Reading a nanobody's footprint on a Frankia acetyltransferase-family protein

The surface in question is a patch where two helices, the edge of a strand and a few loops come together. It mixes aromatic side chains with arginines, an acid and small polar residues, so a binder has to satisfy both greasy and charged neighbors. The target is a GNAT-family acetyltransferase protein from the bacterium Frankia, and the sequence shown may be one domain of it. The binder is a nanobody, a single antibody domain that reaches its target mainly through three loops, CDR1, CDR2 and CDR3.

Target sequence: MKIEELEADRTWLAFDPMRQLRPHLTSTGFIRLVNEVQRPEGYRLVASWDGELGRVVAALGFRQLTSLAEGRHIAIDDLTTLLAARGRGHATRLLAWAEREARRLNCENMHLTVGTHRHEAHRLALRAGYAISSFQLSRRL

Starting nanobody sequence: QVQLVESGGGLVQAGGSLRLSCAASGFTVDDFNSYWYRQAPGKEREWVAAIAGQNGYTEYADSVKGRFTISRDNAKNTVYLQMNSLKPEDTAVYYCYVNLGEDYWGQGTQVTVSA

Structure prediction before any mutation:
């Protein structure tokens, strides 16, 4: 089991786990959006390899931000593990990696956005020491 | 309907070569990552190679790196595995695989490498 921050020529490795989280993605759309739009805006993508499955099965995408409310922090936009690889510690290790990187970057906070229906992800985040700190309210335009 | 149909397996002497094909229908191979797996008798299925949907980047298991080449022909909607310098340890049923939100496996093709 190995963690790799993906550079632009390796973004494709995260497509399968990301499509499980974002079912509307196509391979071309995913790679183009990440490499041409999100990375220039500060998005970074980290993958977890499963030794038994021999491929990337989990991914974490994040940005480093500074806001009036939170100071320097990282915002984890995407955290996903393929169903066949769940319960094997991938998400926990990705979160631990992200915390180490946040400390290296001198961040004061970390945020993880999780849809209200993702109960296992809520439990994982709470066990990892995250607390519920705000509600995200959204309106489709 | 999604289908993956492997072909090209057979019996070959050690040191020989085979080319496997995976004909896909119900999706386009340049839109998704495609994978080859294999399963030897009494062993768990193991990953062999992967090819990226759009840009065609490839990745290989250490056990086959330098001997196997994954490729595809988008016009035929087909993924290939060129297997060179075959060893008896490569004896297995080879499966084509794709994840489209659900797992899809081909039926497999037998490769047997004799000493």
């Amino acid at each position: 089991m190995k963690i790799e921050e993906l550079e632009a020529d390796r973004t494709w490795l995260a497509f399968d786990p990301m499509r499980q989280l974002r079912p509307h993605l196509t391979s071309t759309g995913f790679i183009r959006l990440v490499n041409e739009v999100q990375r220039p805006e500060g998005y970074r993508l980290v993958a977890s390899w499963d030794g038994e499955l021999g491929r990337v099965v989990a991914a974490l995408g994040f940005r480093q931000l500074t806001s009036l409310a939170e100071g320097r922090h990282i915002a984890i936009d995407d955290l996903t593990t393929l169903l066949a690889a769940r319960g094997r510690g991938h998400a926990t290790r990705l979160l631990a990696w992200a915390e180490r990187e946040a400390r290296r970057l001198n961040c004061e906070n970390m945020h993880l956005t999780v849809g209200t229906h993702r109960h296992e992800a809520h439990r994982l985040a709470l066990r990892a020491g995250y607390a519920i700190s705000s509600f995200q309210l959204s309106r489709r335009l | 309907q999604v289908q993956l149909v492997e072909s090209g397996g057979g019996l070959v002497q050690a040191g020989g070569s085979l080319r496997l094909s995976c004909a896909a229908s119900g999706f386009t191979v340049d839109d998704f990552n495609s994978y080859w797996y294999r399963q030897a008798p009494g062993k768990e299925r193991e990953w062999v190679a992967a090819i990226a949907g759009q840009n065609g980047y490839t990745e290989y298991a250490d056990s086959v790196k330098g001997r196997f080449t994954i490729s595809r022909d988008n016009a035929k909607n087909t993924v290939y595995l060129q297997m060179n310098s075959l060893k008896p340890e490569d004896t297995a049923v080879y499966y084509c695989y794709v994840n489209l939100g659900e797992d899809y496996w081909g039926q497999g093709t037998q490769v047997t490498v004799s000493a």

Residues are numbered sequentially along each chain, not by an antibody scheme. Everything below about structure and binding comes from model predictions: plausible guesses, presumably, but not measurements.

On the target, Trp12, Phe15, Asp16 and Arg19 lie on one helix, and Ser27, Thr28 and Ile31 on another. Trp49, Gly54 and Arg55 are in strands, while Arg10 sits in a loop. In the starting model, the nanobody's CDR1 covers the first helix: Phe32 lies against Phe15 and Arg19, Asn33 hydrogen-bonds to the backbone of Trp12, and Tyr35 hydrogen-bonds to Asp16. CDR2 surrounds Trp12 with Ala50, Ala52, Tyr57 and Glu59, and Glu59 also forms a salt bridge with Arg10. CDR3 adds Tyr97, which hydrogen-bonds to Arg55, and Leu100, whose backbone hydrogen-bonds to Arg19. From the framework, Tyr37 hydrogen-bonds to Arg55 and to the backbone of Leu53.

The first variant is D31S/E59W. Asp31, in CDR1, shares a backbone-to-backbone hydrogen bond with the target's Ser27. Glu59, in CDR2, pairs with Arg10 and rests on Trp12. Predicted affinity decreases sharply, and the starting design remains the current lead. The model no longer settles on a trustworthy binding pose, so the new contacts can't be read. Tryptophan can't replace glutamate's negative charge beside Arg10, which may be part of the problem, but the two mutations aren't separated here.

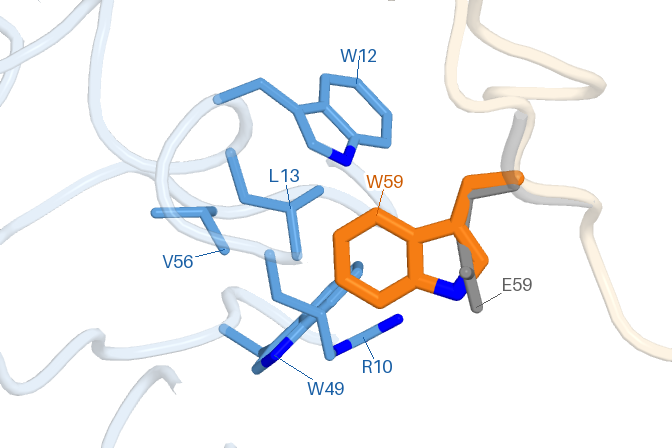
The E59W mutation laid onto the earlier design's pose, with the old side chain in gray, the new one in orange and target residues including Arg10, Trp12 and Trp49 in blue. Each close-up shows one of several predicted models, with close polar atoms joined by dashes; some don't hold up in repeat predictions, and the text doesn't count them.

N33L/G53A changes one residue in each of two loops. Asn33 in CDR1 uses its side chain to hydrogen-bond to the backbone of the target's Trp12 and also lies against that residue. Gly53 in CDR2 only grazes Ser27. Predicted binding is far weaker, and the lead stays as it is. Again no reliable pose emerges. Leucine is similar in size to asparagine but can't form hydrogen bonds through its side chain, a plausible reason for the loss, although G53A may contribute.

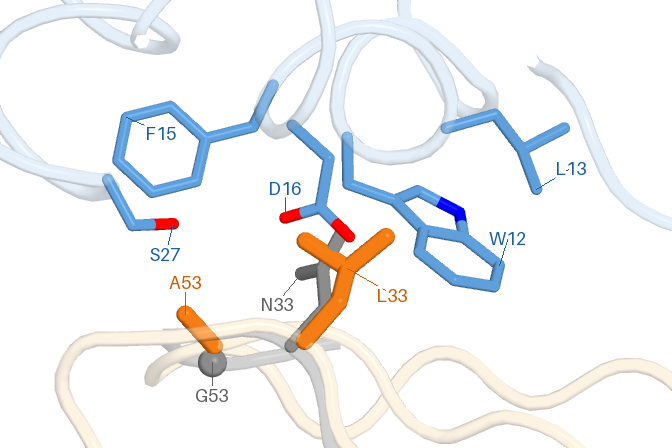
The N33L and G53A mutations near the target's Trp12, Phe15, Asp16 and Ser27.

Y57A trims a large aromatic side chain in CDR2 to a methyl group. Tyr57 lies against the target's Asp9 and Trp12. With alanine there, predicted affinity increases, and this variant becomes the current lead. Ala57 keeps the contact with Trp12 and gives up the one with Asp9. The simplest inference is that the tyrosine's bulk is not needed beside Trp12, where other CDR2 residues already gather.

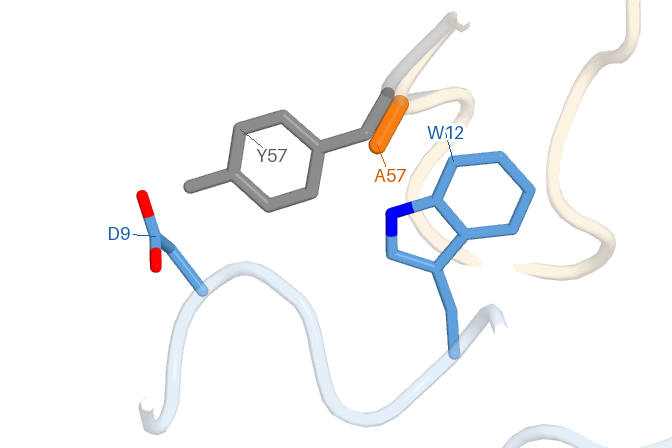
The Y57A mutation beside the target's Asp9 and Trp12.

N99F puts an aromatic ring into CDR3, where Asn99 makes only marginal contact with the target's Asp16 and Leu82. Predicted binding is essentially unchanged, so the mutation is not carried forward. Phe99 does make more contact, reaching Asp16, Gln20 and Leu82. Only the leucine is a naturally greasy partner, which may be why the extra contact brings no net gain.

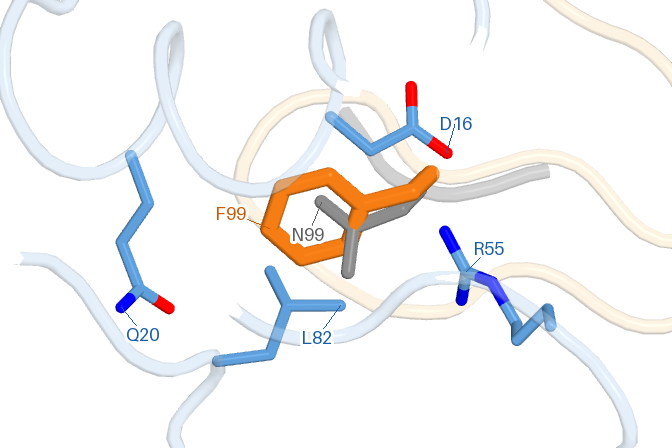
The N99F mutation near the target's Asp16, Gln20, Arg55 and Leu82.

F32V/A57Y shrinks one residue and restores another. Phe32 in CDR1 covers the target's Phe15 and Arg19, while Ala57, from the current lead, touches Trp12. Predicted binding is reduced, and the lead is kept. Val32 still meets Phe15 but loses Arg19, and Tyr57 regains both Asp9 and Trp12. A smaller, non-aromatic side chain at 32 could explain some of the loss. So could the return of the tyrosine, since removing it helped earlier, and this pair can't divide the blame.

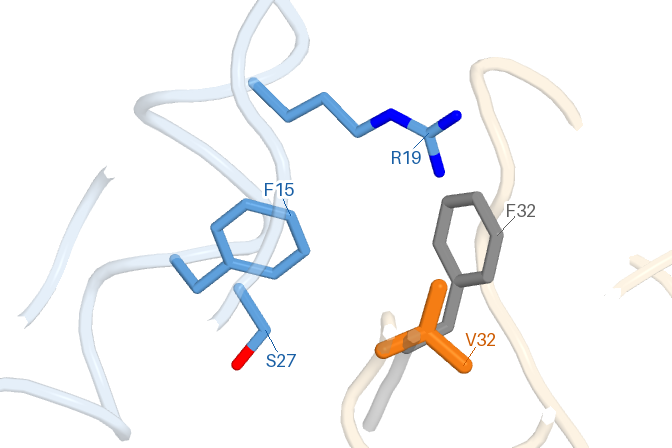
The F32V mutation facing the target's Phe15, Arg19 and Ser27.

A50S/G101A makes two small changes. Ala50 in CDR2 sits against the target's Trp12, and Gly101 in CDR3 lightly touches Arg19. Predicted affinity decreases, leaving the lead in place. The contacts hardly move: Ser50 still meets Trp12, and Ala101 still only brushes Arg19. They don't explain the result. Serine does set a polar hydroxyl against an aromatic surface, which may cost something, but the effect of G101A is mixed in with it.

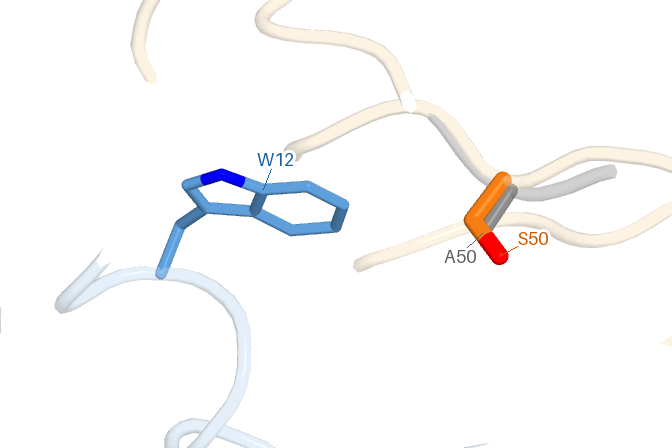
The A50S mutation against the target's Trp12.

Y35L tests a single CDR1 position. Tyr35 hydrogen-bonds to the target's Asp16 and also packs against Asp16 and Arg55. Predicted affinity falls steeply, and the lead does not change. The model finds no dependable pose for this variant. Leucine can fill space, but it has no hydroxyl to offer a charged aspartate, so losing that polar partner is the likely reason.

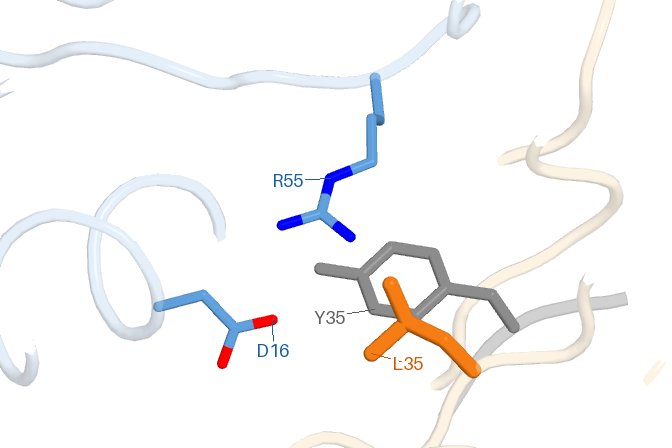
The Y35L mutation near the target's Asp16 and Arg55.

F32W/N33F enlarges two neighbors in CDR1. Phe32 lies on the target's Phe15 and Arg19, and Asn33 hydrogen-bonds to the backbone of Trp12. Predicted binding is severely reduced, and the lead is retained. With no confident placement, there are no new contacts to interpret. Phenylalanine at 33 can't supply asparagine's side-chain hydrogen bond, and the added bulk may be hard to fit, but the pair doesn't show which change matters more.

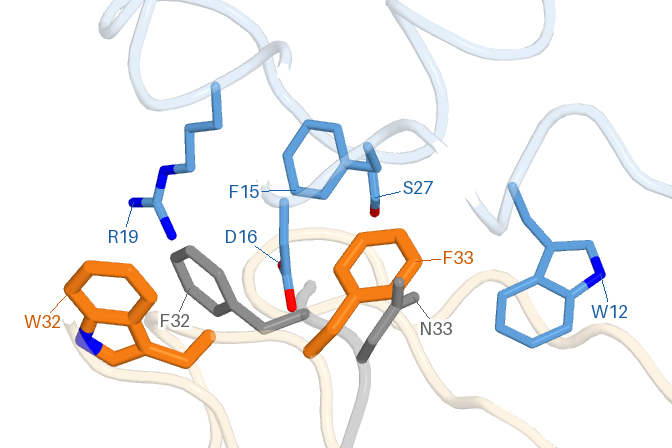
The F32W and N33F mutations near the target's Trp12, Phe15, Asp16, Arg19 and Ser27.

D31E/Q54H works on the side of the interface facing the target's second helix. In the current lead, Asp31 makes only slight contact with Phe15 and Ser27; the backbone hydrogen bond seen in the starting model is no longer there. Gln54 in CDR2 hydrogen-bonds to Thr28 and lies against it. Predicted binding is improved, and this variant takes over as the current lead. His54 now touches Ser27, Thr28 and Ile31, and its backbone hydrogen-bonds to Ser27. Glu31 reaches a little more widely, lightly touching Phe15, Thr26, Ser27 and Thr28. The broader contact with the second helix probably helps, though the two mutations can't be credited separately.

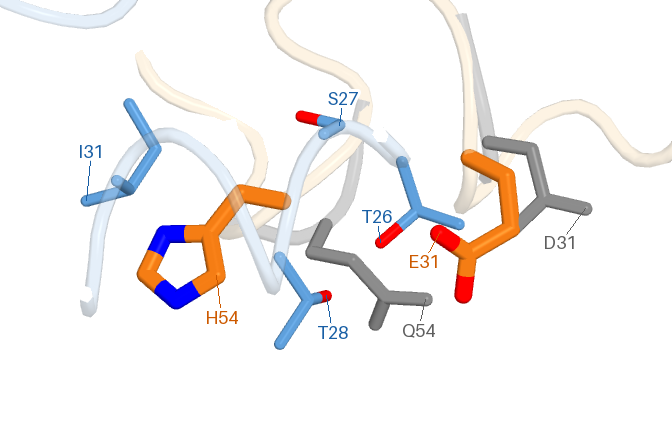
The D31E and Q54H mutations near the target's Thr26, Ser27, Thr28 and Ile31.

F32Y adds just one hydroxyl to the CDR1 aromatic that covers the target's Phe15 and Arg19. Predicted affinity decreases, and the lead stands. Yet Tyr32 keeps both contacts and even gains a hydrogen bond to Arg19. The contact list therefore doesn't account for the loss. One possibility is that burying the polar hydroxyl costs more than the new bond returns.

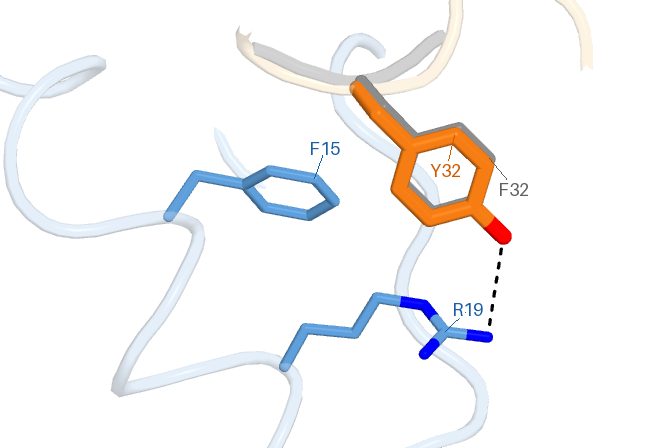
The F32Y mutation near the target's Phe15 and Arg19.

G101D places a negative charge in CDR3, where Gly101 barely meets the target's Arg19. On paper, an acid near an arginine looks attractive. Predicted binding is reduced, however, and the mutation is dropped. Asp101 touches Arg19 no more than glycine does, and no salt bridge appears. The model shows no contact that explains the drop; it may be that this spot relies on glycine's unusual backbone freedom.

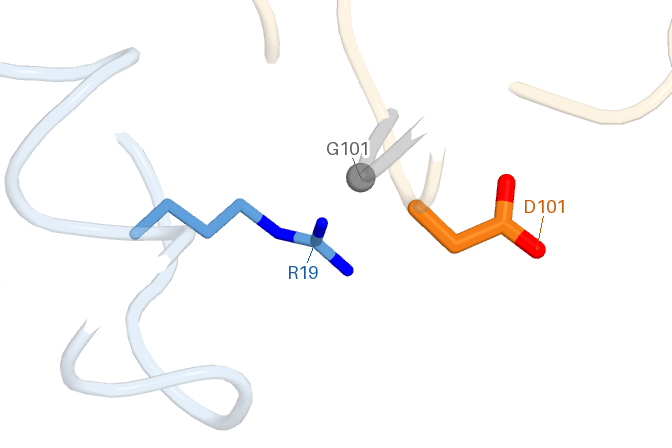
The G101D mutation near the target's Arg19.

F32Y/N99F combines two mutations already seen separately. In the current lead, Phe32 covers the target's Phe15 and Arg19, and Asn99 lightly touches Asp16, Arg55 and Leu82. Predicted affinity decreases, so the lead holds. Tyr32 keeps its two neighbors, this time without a hydrogen bond to Arg19. Phe99 packs against Asp16, Gln20 and Leu82, and the nanobody's Asn33 gains contact with Phe15. Since F32Y alone also lowers predicted binding, the tyrosine is a reasonable suspect, and the additional CDR3 contact evidently doesn't make up for it.

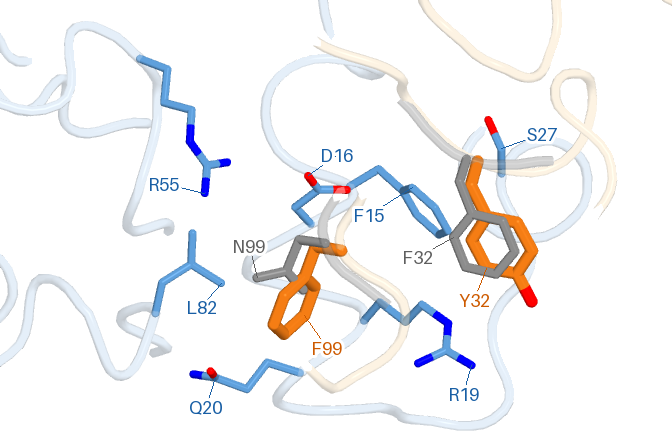
The F32Y and N99F mutations near target residues including Phe15, Asp16, Arg19, Gln20 and Leu82.

F32R replaces the same CDR1 aromatic with a long, positively charged side chain. Phe32 again starts out against the target's Phe15 and Arg19. Predicted binding is drastically reduced, and the lead is unchanged. Arg32 still touches both residues, but its positive charge now sits close to that of Arg19. Repulsion between the two arginines is the likely reason, and it shows that touching the same residues is not enough.

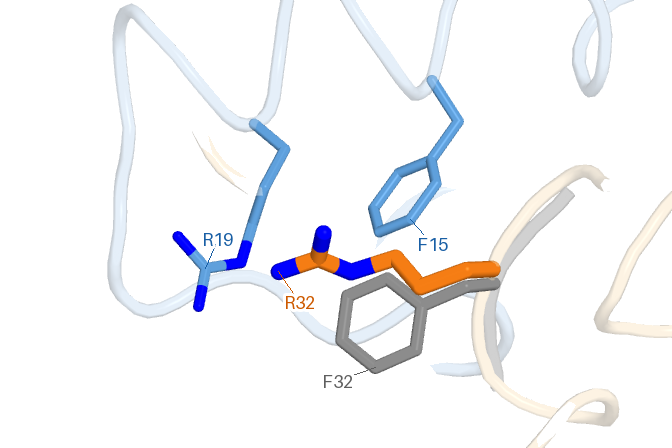
The F32R mutation near the target's Phe15 and Arg19.

E59A isolates the charged CDR2 position. Glu59 forms a salt bridge with the target's Arg10 and lies against Trp12. Predicted affinity decreases, and the lead keeps its glutamate. Ala59 still touches Trp12, but the salt bridge is gone. Because the Trp12 contact survives, the missing negative charge is the natural explanation.

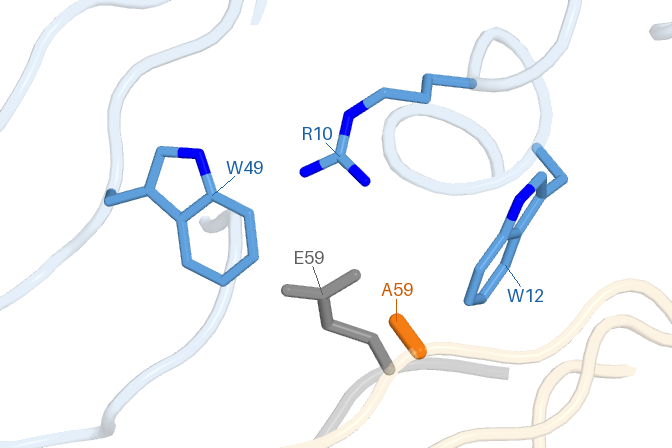
The E59A mutation near the target's Arg10, Trp12 and Trp49.

E59R goes further at the same position, reversing the charge that pairs with the target's Arg10. Predicted affinity drops far below that of the lead, which stays in place. Arg59 touches Trp12 and Trp49, and the nanobody's His54 also picks up contact with Trp12. These extra aromatic contacts don't compensate. A positive side chain can't pair with Arg10 and would tend to repel it, which fits a heavier loss than alanine causes.

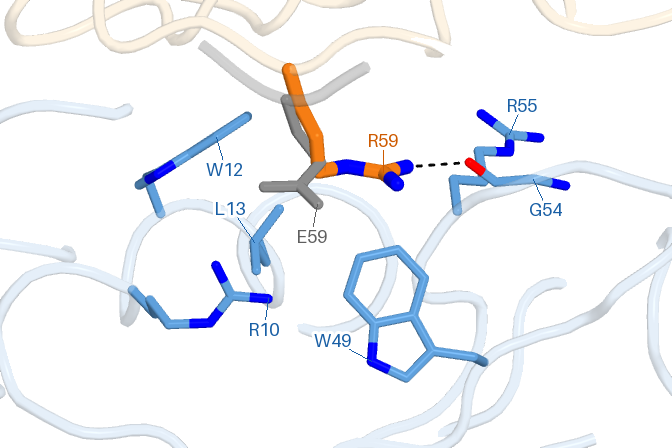
The E59R mutation near target residues including Arg10, Trp12, Trp49 and Arg55.

G101W brings the largest natural side chain to the CDR3 glycine that just grazes the target's Arg19. Predicted binding is greatly reduced, and the lead is kept. Trp101 makes no more of Arg19 than glycine does, while His54 elsewhere gains contact with Trp12. The contacts again leave the result unexplained, though so much bulk replacing a glycine could plausibly disturb the loop.

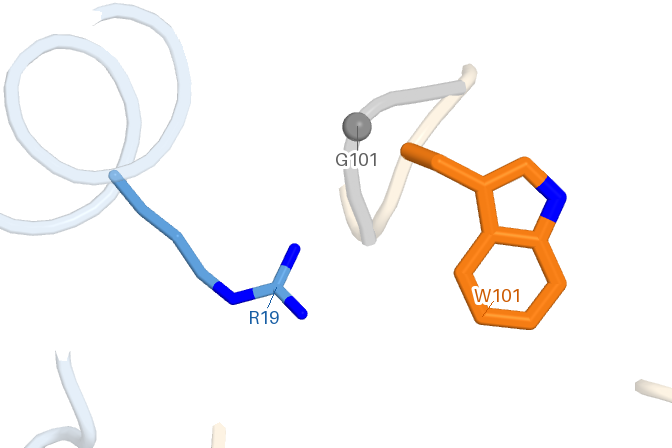
The G101W mutation near the target's Arg19.

N33W changes Asn33 alone, the CDR1 residue whose side chain hydrogen-bonds to the backbone of the target's Trp12. Predicted affinity decreases markedly, and the lead is not replaced. The model offers no pose firm enough to read. Tryptophan is much larger than asparagine and less suited to this polar role, so both size and lost hydrogen bonding may matter.

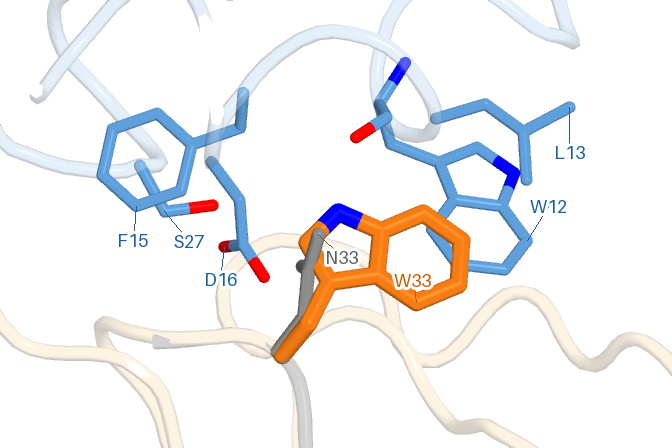
The N33W mutation laid onto the earlier design's pose, near the target's Trp12, Leu13, Phe15, Asp16 and Ser27.

The best design overall is therefore the D31E/Q54H variant built on Y57A, carrying all three mutations. Its predicted binding is far better than the starting design's, while its modelled interface earns only moderate confidence.

Final nanobody sequence: QVQLVESGGGLVQAGGSLRLSCAASGFTVDEFNSYWYRQAPGKEREWVAAIAGHNGATEYADSVKGRFTISRDNAKNTVYLQMNSLKPEDTAVYYCYVNLGEDYWGQGTQVTVSA

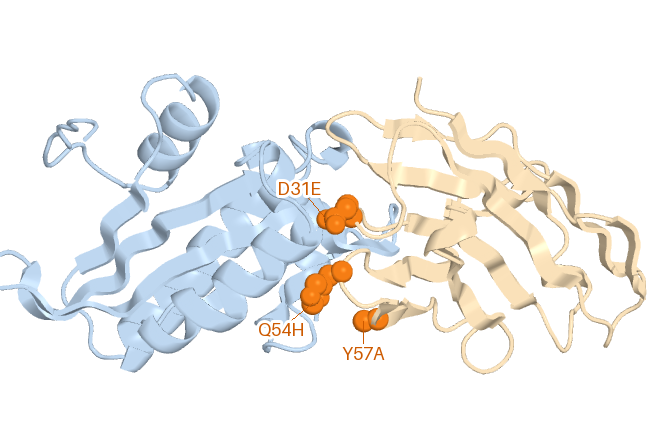
The whole final complex, with the target in pale blue, the nanobody in pale orange and the side chains that differ from the start as orange spheres.

What does this target want from a binder? The predictions favor a CDR1 that matches the first helix closely. Position 32 does best with phenylalanine against Phe15 and Arg19: tyrosine is worse, and a positive charge is much worse. Valine and tryptophan also appear only in losing variants, but each came with a second mutation. Position 33 favors asparagine, small and polar, for the backbone of Trp12; tryptophan alone fails there, and leucine and phenylalanine fail in pairs. Position 35 favors tyrosine, whose hydroxyl can serve Asp16.

In CDR2, the predictions favor a negative charge at position 59 to pair with Arg10. Losing it hurts, and reversing it hurts more. Position 57 favors small alanine over tyrosine beside Trp12. Histidine at 54, together with glutamate at 31, suits the polar edge of the second helix, though their shares remain unknown. Keeping alanine at 50 is the cautious choice, since serine was tried only alongside another change.

In CDR3, glycine at 101 is best left alone: aspartate and tryptophan both lose, as does alanine in a pair. Position 99 tolerates phenylalanine without rewarding it. Tyr37, Tyr97 and Leu100 also contribute modelled hydrogen bonds, but no variant tests them. Overall, the things to avoid are positive charge near Arg10 or Arg19, greasy replacements where a polar partner is needed, and bulk added merely to gain contact.